Mutating a minibinder against a bacterial HD phosphohydrolase domain

The target is the HD subdomain of a bacterial metal-dependent phosphohydrolase.

Target sequence: MSKQLMAALLLRMASYNGSDTRRIDHALKVYGYAQMIGGNEEMPAPVRANLLMAAVLHDIGIHNAEAKYHSAAGRYQEIEGPPVARAILEELGVPVEMAERVYFLVGHHHSYTQVDGPDFQALIEADFLVNIEEDGLSKESAASIGEKYFRTESGKALLSSLFGVSAE

Starting minibinder: MRRLTLSEILERNRAFLDAIERGELSDEEIDAIYEKTFKRFEELAQRSDDPSVYRKARDYRRDVRYYRRRQ

In silico complex, binder last:
Amino acid sequence: MSKQLMAALLLRMASYNGSDTRRIDHALKVYGYAQMIGGNEEMPAPVRANLLMAAVLHDIGIHNAEAKYHSAAGRYQEIEGPPVARAILEELGVPVEMAERVYFLVGHHHSYTQVDGPDFQALIEADFLVNIEEDGLSKESAASIGEKYFRTESGKALLSSLFGVSAE
Amino acid sequence: MRRLTLSEILERNRAFLDAIERGELSDEEIDAIYEKTFKRFEELAQRSDDPSVYRKARDYRRDVRYYRRRQ
């Protein structure tokens, strides 16, 4: 994946959210942790590209979910996210085969028991790292999340560094 | 005091969101009710093997923020 394509995707995500800077900041934080995990785990470059694009776009359905259903509940985001992600990736000329994986990740990133690859695993870990801080979760919750749902060494190291929980 | 089920928490959340939408609550009341409800979600999530309970807590926070902006 080129630096130009990633820069264009980030700009389109920011433009789509507009003045909703909280949404933009959340996506940027998830992208940052996804870069750290994907870059420090053994992950093929195409898989890492899917991870990073999905991290940027994972919450892209929230505005439509709120407008249509008056709720940002995960099931509505899963309905609304993939069409928006599709429009953006098609505009940027992303190959269909790559884009289909990204749509899948955007539409299923709430289904933590159905993780089917290292891109999906890294995405949920990156999203948890941001949500633990943003939601003010307790140290006990952070430890429980790490024990139950973290698998990557990089994600566990980040969890420990950020929240003081044991990675053992 | 008994622990609430996920269904009971979600039912109370809907009533709370409706009250926000109707403008019936001060910012202080919203903060207090939100914090209490969020702790109930957190306790449920800690004893559950289903990580989607943490996501439902996130959805709730986003919905509270959504309805506050409209008021």

All structures and binding outcomes here come from computation, not experiment.

1. The first candidate carries Q46L. Gln46, in the binder's second helix, hydrogen-bonds to target Ser138 and Ser141 and, through its backbone, to Lys148. Under Q46L, predicted affinity moves upward, and this candidate becomes the reference, the best design so far. Leucine keeps the backbone bond and rests against target Glu140 and Ser141. Nonpolar packing apparently serves better here than exposed hydrogen bonds, for which water competes.

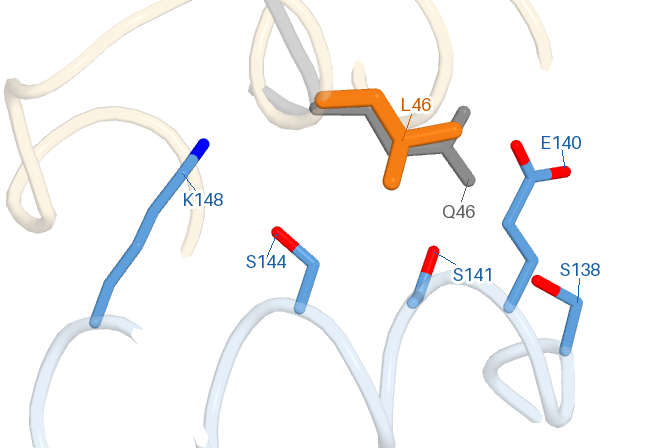
Q46L near target Ser138, Glu140, Ser141 and Lys148, with the old side chain gray, the new one orange and target residues blue. Only one of the repeated predictions is pictured each time, with dashes for its possible hydrogen bonds; some don't hold up in repeat predictions, and the text doesn't count them.

2. S52E alters a serine in the binder's third helix that only grazes target His110 and Tyr112. Think of S52E as a predicted downgrade to binding; it is set aside. Glutamate finds no steady partner, and backbone bonds from binder Leu46 and Asp49 to target Lys148 and Tyr149 disappear. An unpaired charge may disturb this edge of the interface.

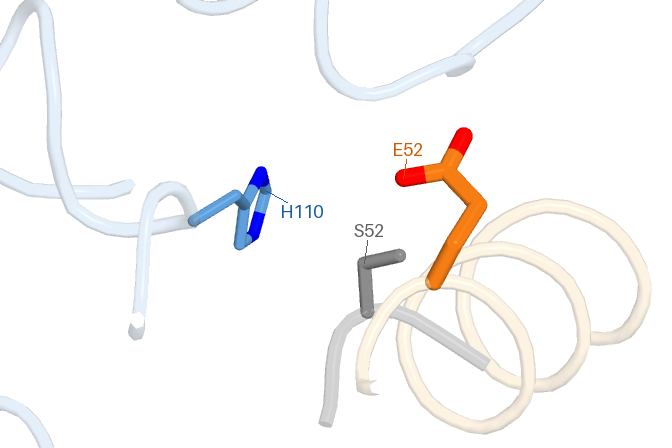
S52E beside target His110.

3. R62K/D63P/R65Q changes three third-helix residues. Binder Arg62 pairs with target Asp59 and lies against Ile62 and Ala72; binder Asp63 bonds to target Ser71 and Ala72; binder Arg65 touches target Arg22. At a first pass, the trio seems to hurt predicted binding badly, and is dropped. No reliable bound arrangement emerges. Proline, a helix breaker, is a natural suspect, but its effect is not isolated.

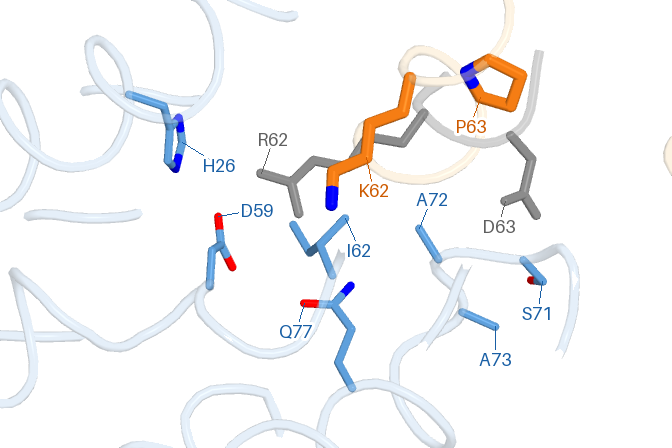
R62K and D63P, laid onto the earlier design's pose, near target Asp59, Ile62, Ser71 and Ala72.

4. R14Q removes a charge from the binder's first helix, where Arg14 has no lasting target contact. The variant's modelled binding is on par with that of the reference, which stays. Glutamine likewise leaves the target alone, probably explaining the indifference.

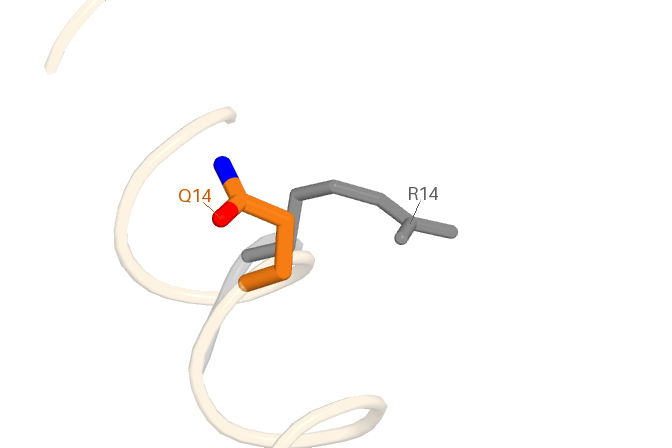
R14Q, with no target residue close enough to draw.

5. K39R/R58H/Y67H spans the second and third helices. Binder Lys39 has no steady partner; binder Arg58 engages target His110, Asp127 and Asn131; binder Tyr67 bonds to the backbone of target His70. For this variant, we'd expect binding to be stronger than the reference's, and all three mutations carry forward. Arg39 reaches the backbone of target Gly136, His58 fits against target Asn131 and Asp135 with hydrogen bonds to both, and His67 preserves the existing bond. Arginine's reach and histidine's compact polar ring could each help, but the credit cannot be divided.

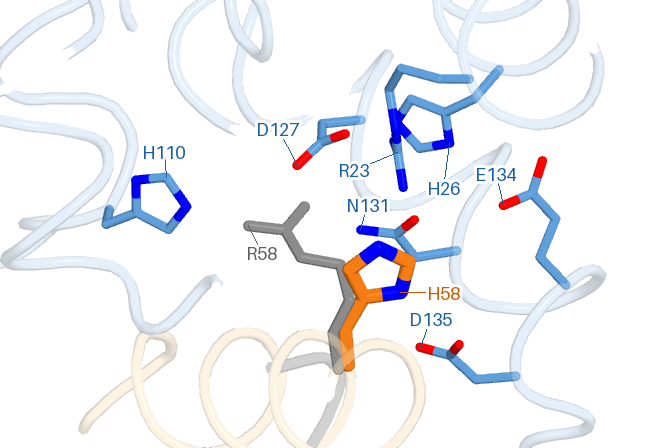
R58H among target His110, Asp127, Asn131 and Asp135.

6. In E42R/R65K, the second-helix glutamate being replaced lies against target Leu137 and Ser141 and hydrogen-bonds to Ser138 and Ser141. Binder Arg65 adjoins target Arg22. Against the target, this variant is predicted to perform far worse than the reference, and is discarded. The complex cannot be modelled with confidence. Arginine cannot accept hydrogen bonds as a carboxylate does, a plausible cause, although R65K may contribute.

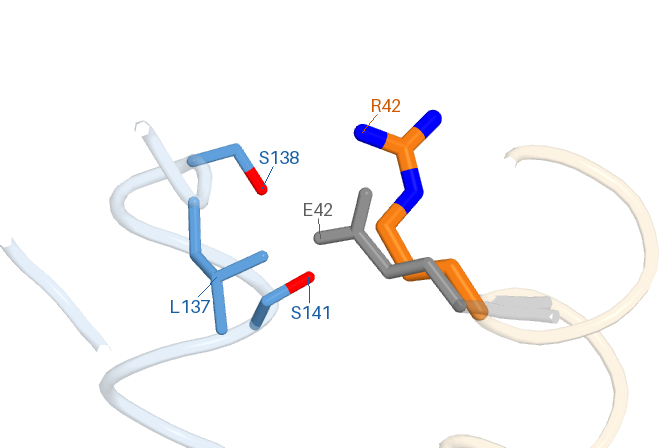
E42R beside target Leu137, Ser138 and Ser141.

7. L46N/R47W changes the end of the second helix, where Leu46 covers target Glu140 and Ser141 and Arg47 merely brushes target Lys148. Under this pair, predicted affinity moves downward, so the reference stands. Asn46 bonds to Ser141 but loses Glu140, binder Tyr54 loses its hold on Ser141, and Trp47 gains nothing. The result is consistent with a preference for nonpolar packing at position 46.

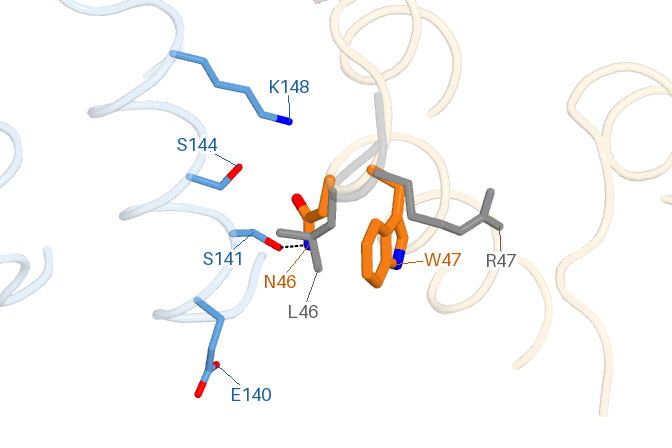
L46N and R47W near target Glu140, Ser141 and Lys148.

8. Next comes L46K/P51L/R62L. Binder Leu46 meets target Glu140 and Ser141; Pro51, early in the third helix, sits against target Tyr112, Phe128 and Tyr149; binder Arg62 pairs with target Asp20 and Glu66 and touches Arg23, Ile62 and Ala72. Think of the combination as a large predicted downgrade; none of it is kept. Lys46 gains a salt bridge to Glu140 and Leu51 retains the aromatic contacts, but Leu62 reaches only Ala72. Losing arginine's contacts, or putting charge at position 46, may outweigh the gains.

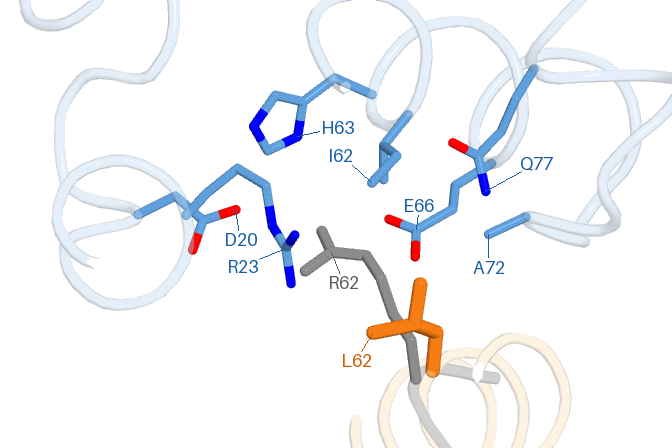
R62L near target Asp20, Arg23, Ile62, Glu66 and Ala72.

9. A45D/R55N/R65E touches both contact helices. Binder Ala45 skims target Lys148, binder Arg55 contacts target His110 and pairs with Asp59 and Asp127, and binder Arg65 faces target Arg22. On a quick reading, the set seems to hurt predicted binding, and is not retained. Asp45 and Glu65 form salt bridges with Lys148 and Arg22, while Asn55 bonds to the His110 backbone and target Tyr112 but pairs with neither aspartate. The new bridges may not repay the loss of the old ones.

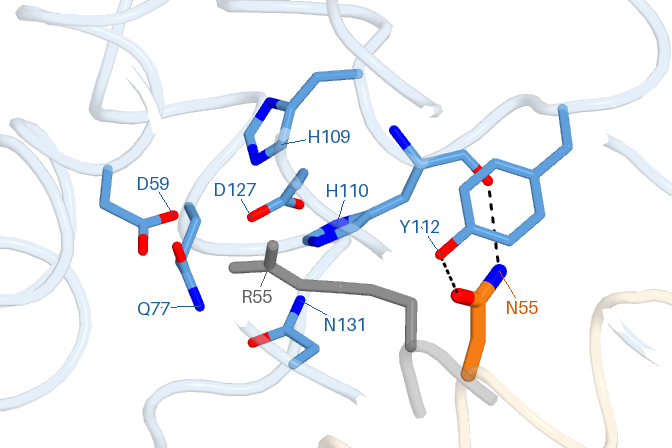
R55N among target Asp59, His110, Tyr112 and Asp127.

10. Y54L replaces a third-helix tyrosine that nestles among target Phe128, Leu137, Ser141, Ile145 and Tyr149 and hydrogen-bonds to Ser141. Here the modelled binding is far weaker than that of the reference, so tyrosine stays. Leucine reaches only Phe128 and Ile145, and backbone bonds to target Lys148 and Tyr149 vanish. Hydrophobicity alone appears insufficient without the ring's breadth and its hydroxyl.

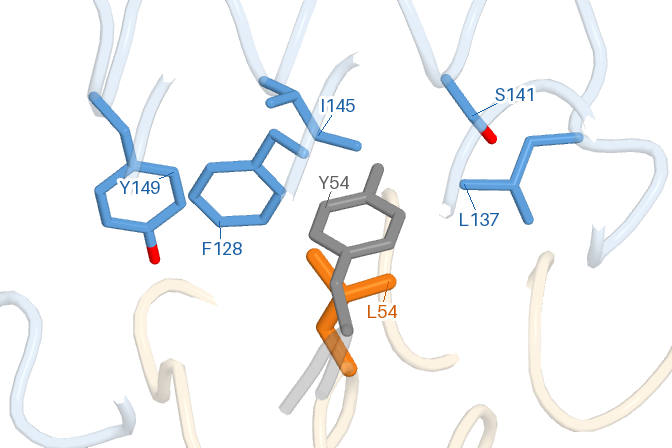
Y54L among target Phe128, Leu137, Ser141, Ile145 and Tyr149.

11. In D49G/S52E/R61L, binder loop residue Asp49 lightly touches target Lys148 and Tyr149, and binder Ser52 grazes target His110 and Tyr112. Third-helix Arg61 pairs with target Asp135 and bonds to the Glu134 backbone. We'd expect this variant to bind far more weakly than the reference, which remains. Leu61 still touches Asp135 but makes neither polar interaction, Gly49 and Glu52 make only glancing contact, and backbone bonds to Lys148 and Tyr149 go. S52E was unfavorable alone; the lost salt bridge and a looser loop may compound it.

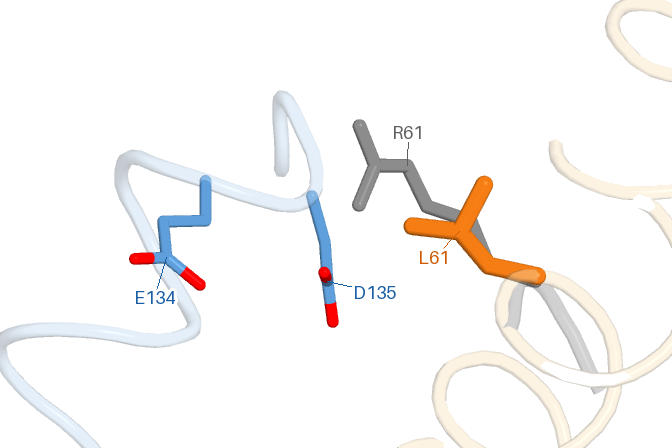
R61L beside target Glu134 and Asp135.

12. S48T/D63S pairs a loop mutation with one in the third helix. The backbone of binder Ser48 bonds to target Lys148 and Tyr149, and binder Asp63 to target Ser71 and Ala72. Against the target, the variant is predicted to perform on par with the reference, and is not adopted. Thr48 keeps Lys148, Ser63 keeps Ala72, and binder Asp50 takes over the Tyr149 bond. These small polar substitutes seem to preserve enough of the network.

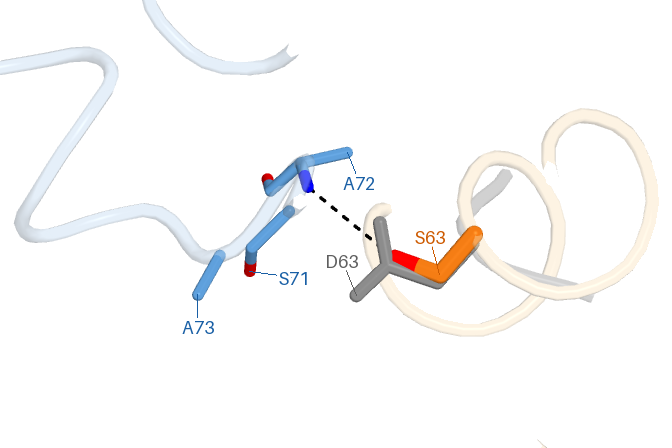
D63S beside target Ser71, Ala72 and Ala73.

13. L17I/P51L combines a first-helix position lacking steady target contact with the proline that lies against target Tyr112, Phe128 and Tyr149. Under this pair, predicted affinity moves upward, giving a new reference with both mutations. Ile17 stays clear of the target, while Leu51 keeps all three aromatic partners and adds target Ile145. Fuller occupation of this hydrophobic patch is the likely reason, though P51L is not tested alone. If so, its companion mutations in candidate 8 masked the benefit.

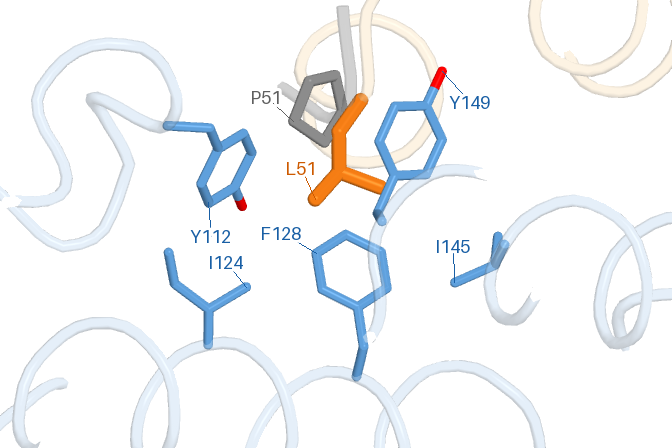
P51L among target Tyr112, Phe128, Ile145 and Tyr149.

14. R55F/R62L exchanges two third-helix arginines for hydrophobic residues. In the current reference, Arg55 contacts target His110 and Tyr112 and pairs with Asp127, while Arg62 leans on target Ile62. Think of this as a predicted downgrade, and both arginines stay. Phe55 lies against target His110 and Phe128, and Leu62 against target Ala72. As in candidate 9, the Asp127 salt bridge is lost, suggesting that position 55 benefits from positive charge, though R62L may share the blame.

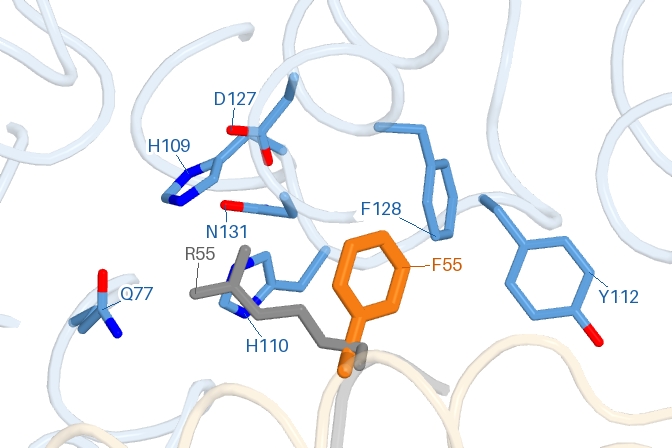
R55F near target His110, Tyr112, Asp127 and Phe128.

15. Y54L is now tried alongside binder Leu51. Here Tyr54 contacts target Phe128, Leu137 and Ile145 and hydrogen-bonds to Ser141. In brief, the mutation seems to hurt predicted binding severely, and is rejected. Leu54 retains only Leu137 and Ile145, and although Leu51 picks up target Ser144 and Lys148, the larger neighbor apparently cannot make up for the missing ring.

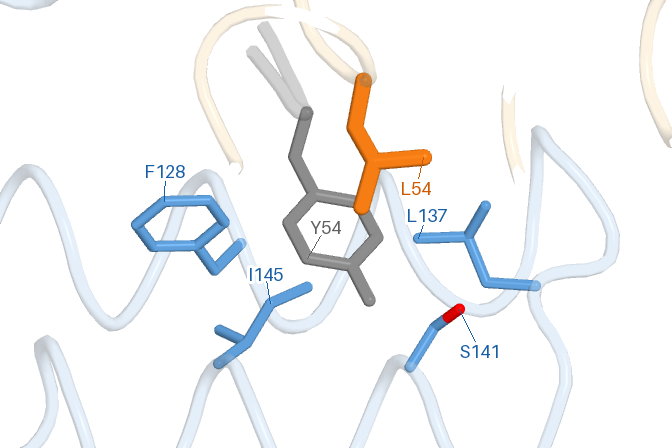
Y54L beside target Phe128, Leu137, Ser141 and Ile145.

16. E28A trims a second-helix glutamate that has no persistent target partner. Computed binding is on par with that of the reference, which is retained. Alanine makes no contact either, as befits a position outside the interface.

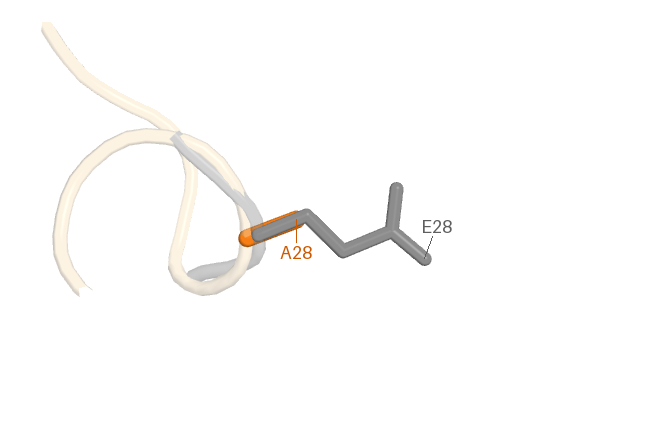
E28A, with no target residue near enough to show.

17. R14Q is applied to the current reference, in which binder Arg14 still lies away from the target. We'd expect binding to match the reference's, and the mutation is left out. Gln14 forms no steady contact, suggesting again that this charge matters little to recognition.

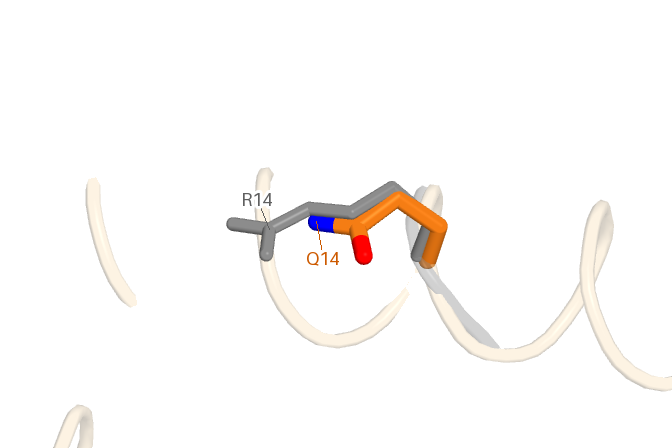
R14Q, with no target residue within drawing range.

18. H58Y enlarges the third-helix histidine that lies against target Asn131 and Asp135 and hydrogen-bonds to Asp135. Against the target, this variant is predicted to perform far worse than the reference, and histidine stays. Tyr58 touches target Phe128 and Asn131 but loses Asp135, and backbone bonds from binder Leu46 and Asp50 to target Lys148 and Tyr149 disappear. Since flexible arginine was accommodated here, the trouble may be a large, rigid ring that shifts the binder.

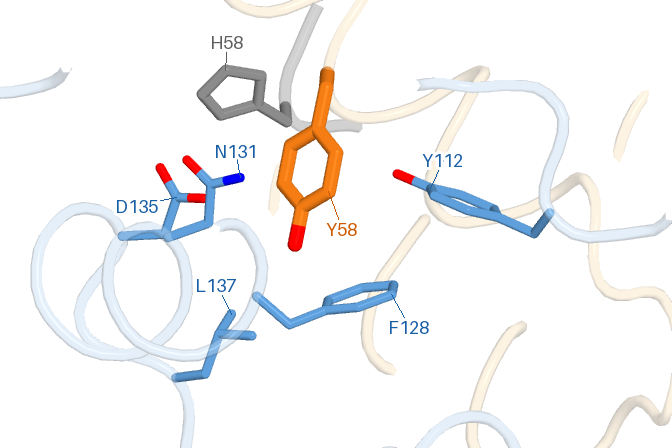
H58Y among target Phe128, Asn131 and Asp135.

The best design overall is candidate 13, carrying L17I/K39R/Q46L/P51L/R58H/Y67H. Its interface is modelled with confidence, and it is predicted to bind far better than the starting design.

Final sequence: MRRLTLSEILERNRAFIDAIERGELSDEEIDAIYEKTFRRFEELALRSDDLSVYRKAHDYRRDVRYHRRRQ

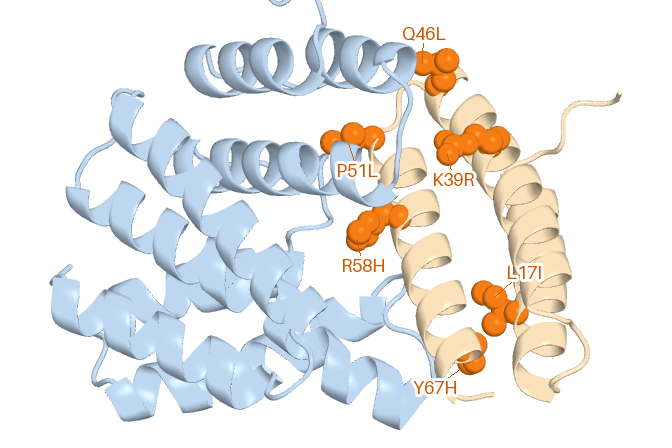
The final complex, with the target pale blue, the binder pale orange and side chains that differ from the start as orange spheres.

For this target, the predictions favor a hydrophobic center bordered by well-matched polar groups. At the center, binder Tyr54 spans target Phe128, Leu137 and Ile145 and bonds to Ser141, while binder Leu51 fills the patch formed by target Tyr112, Phe128, Ile145 and Tyr149. Nearby, leucine is favored at binder position 46, beside target Glu140, and the following loop offers backbone bonds to target Lys148 and Tyr149.

Around this center, the favored binder residues are glutamate at 42 for target Ser138 and Ser141, histidine at 58 for target Asn131 and Asp135, and arginines at 39, 55 and 61 for target Gly136, Asp127 and Asp135, respectively. Arginine is also best retained at 62. Much of this evidence comes from combined mutations, so individual preferences are tentative.

The predictions argue most directly against leucine at binder position 54, tyrosine at 58 and glutamate at 52. They also caution against proline at 63, charge reversal at 42 and trading salt-bridging arginines for hydrophobic residues. The mutations tried at positions 14 and 28, away from the target, leave predicted binding essentially unchanged.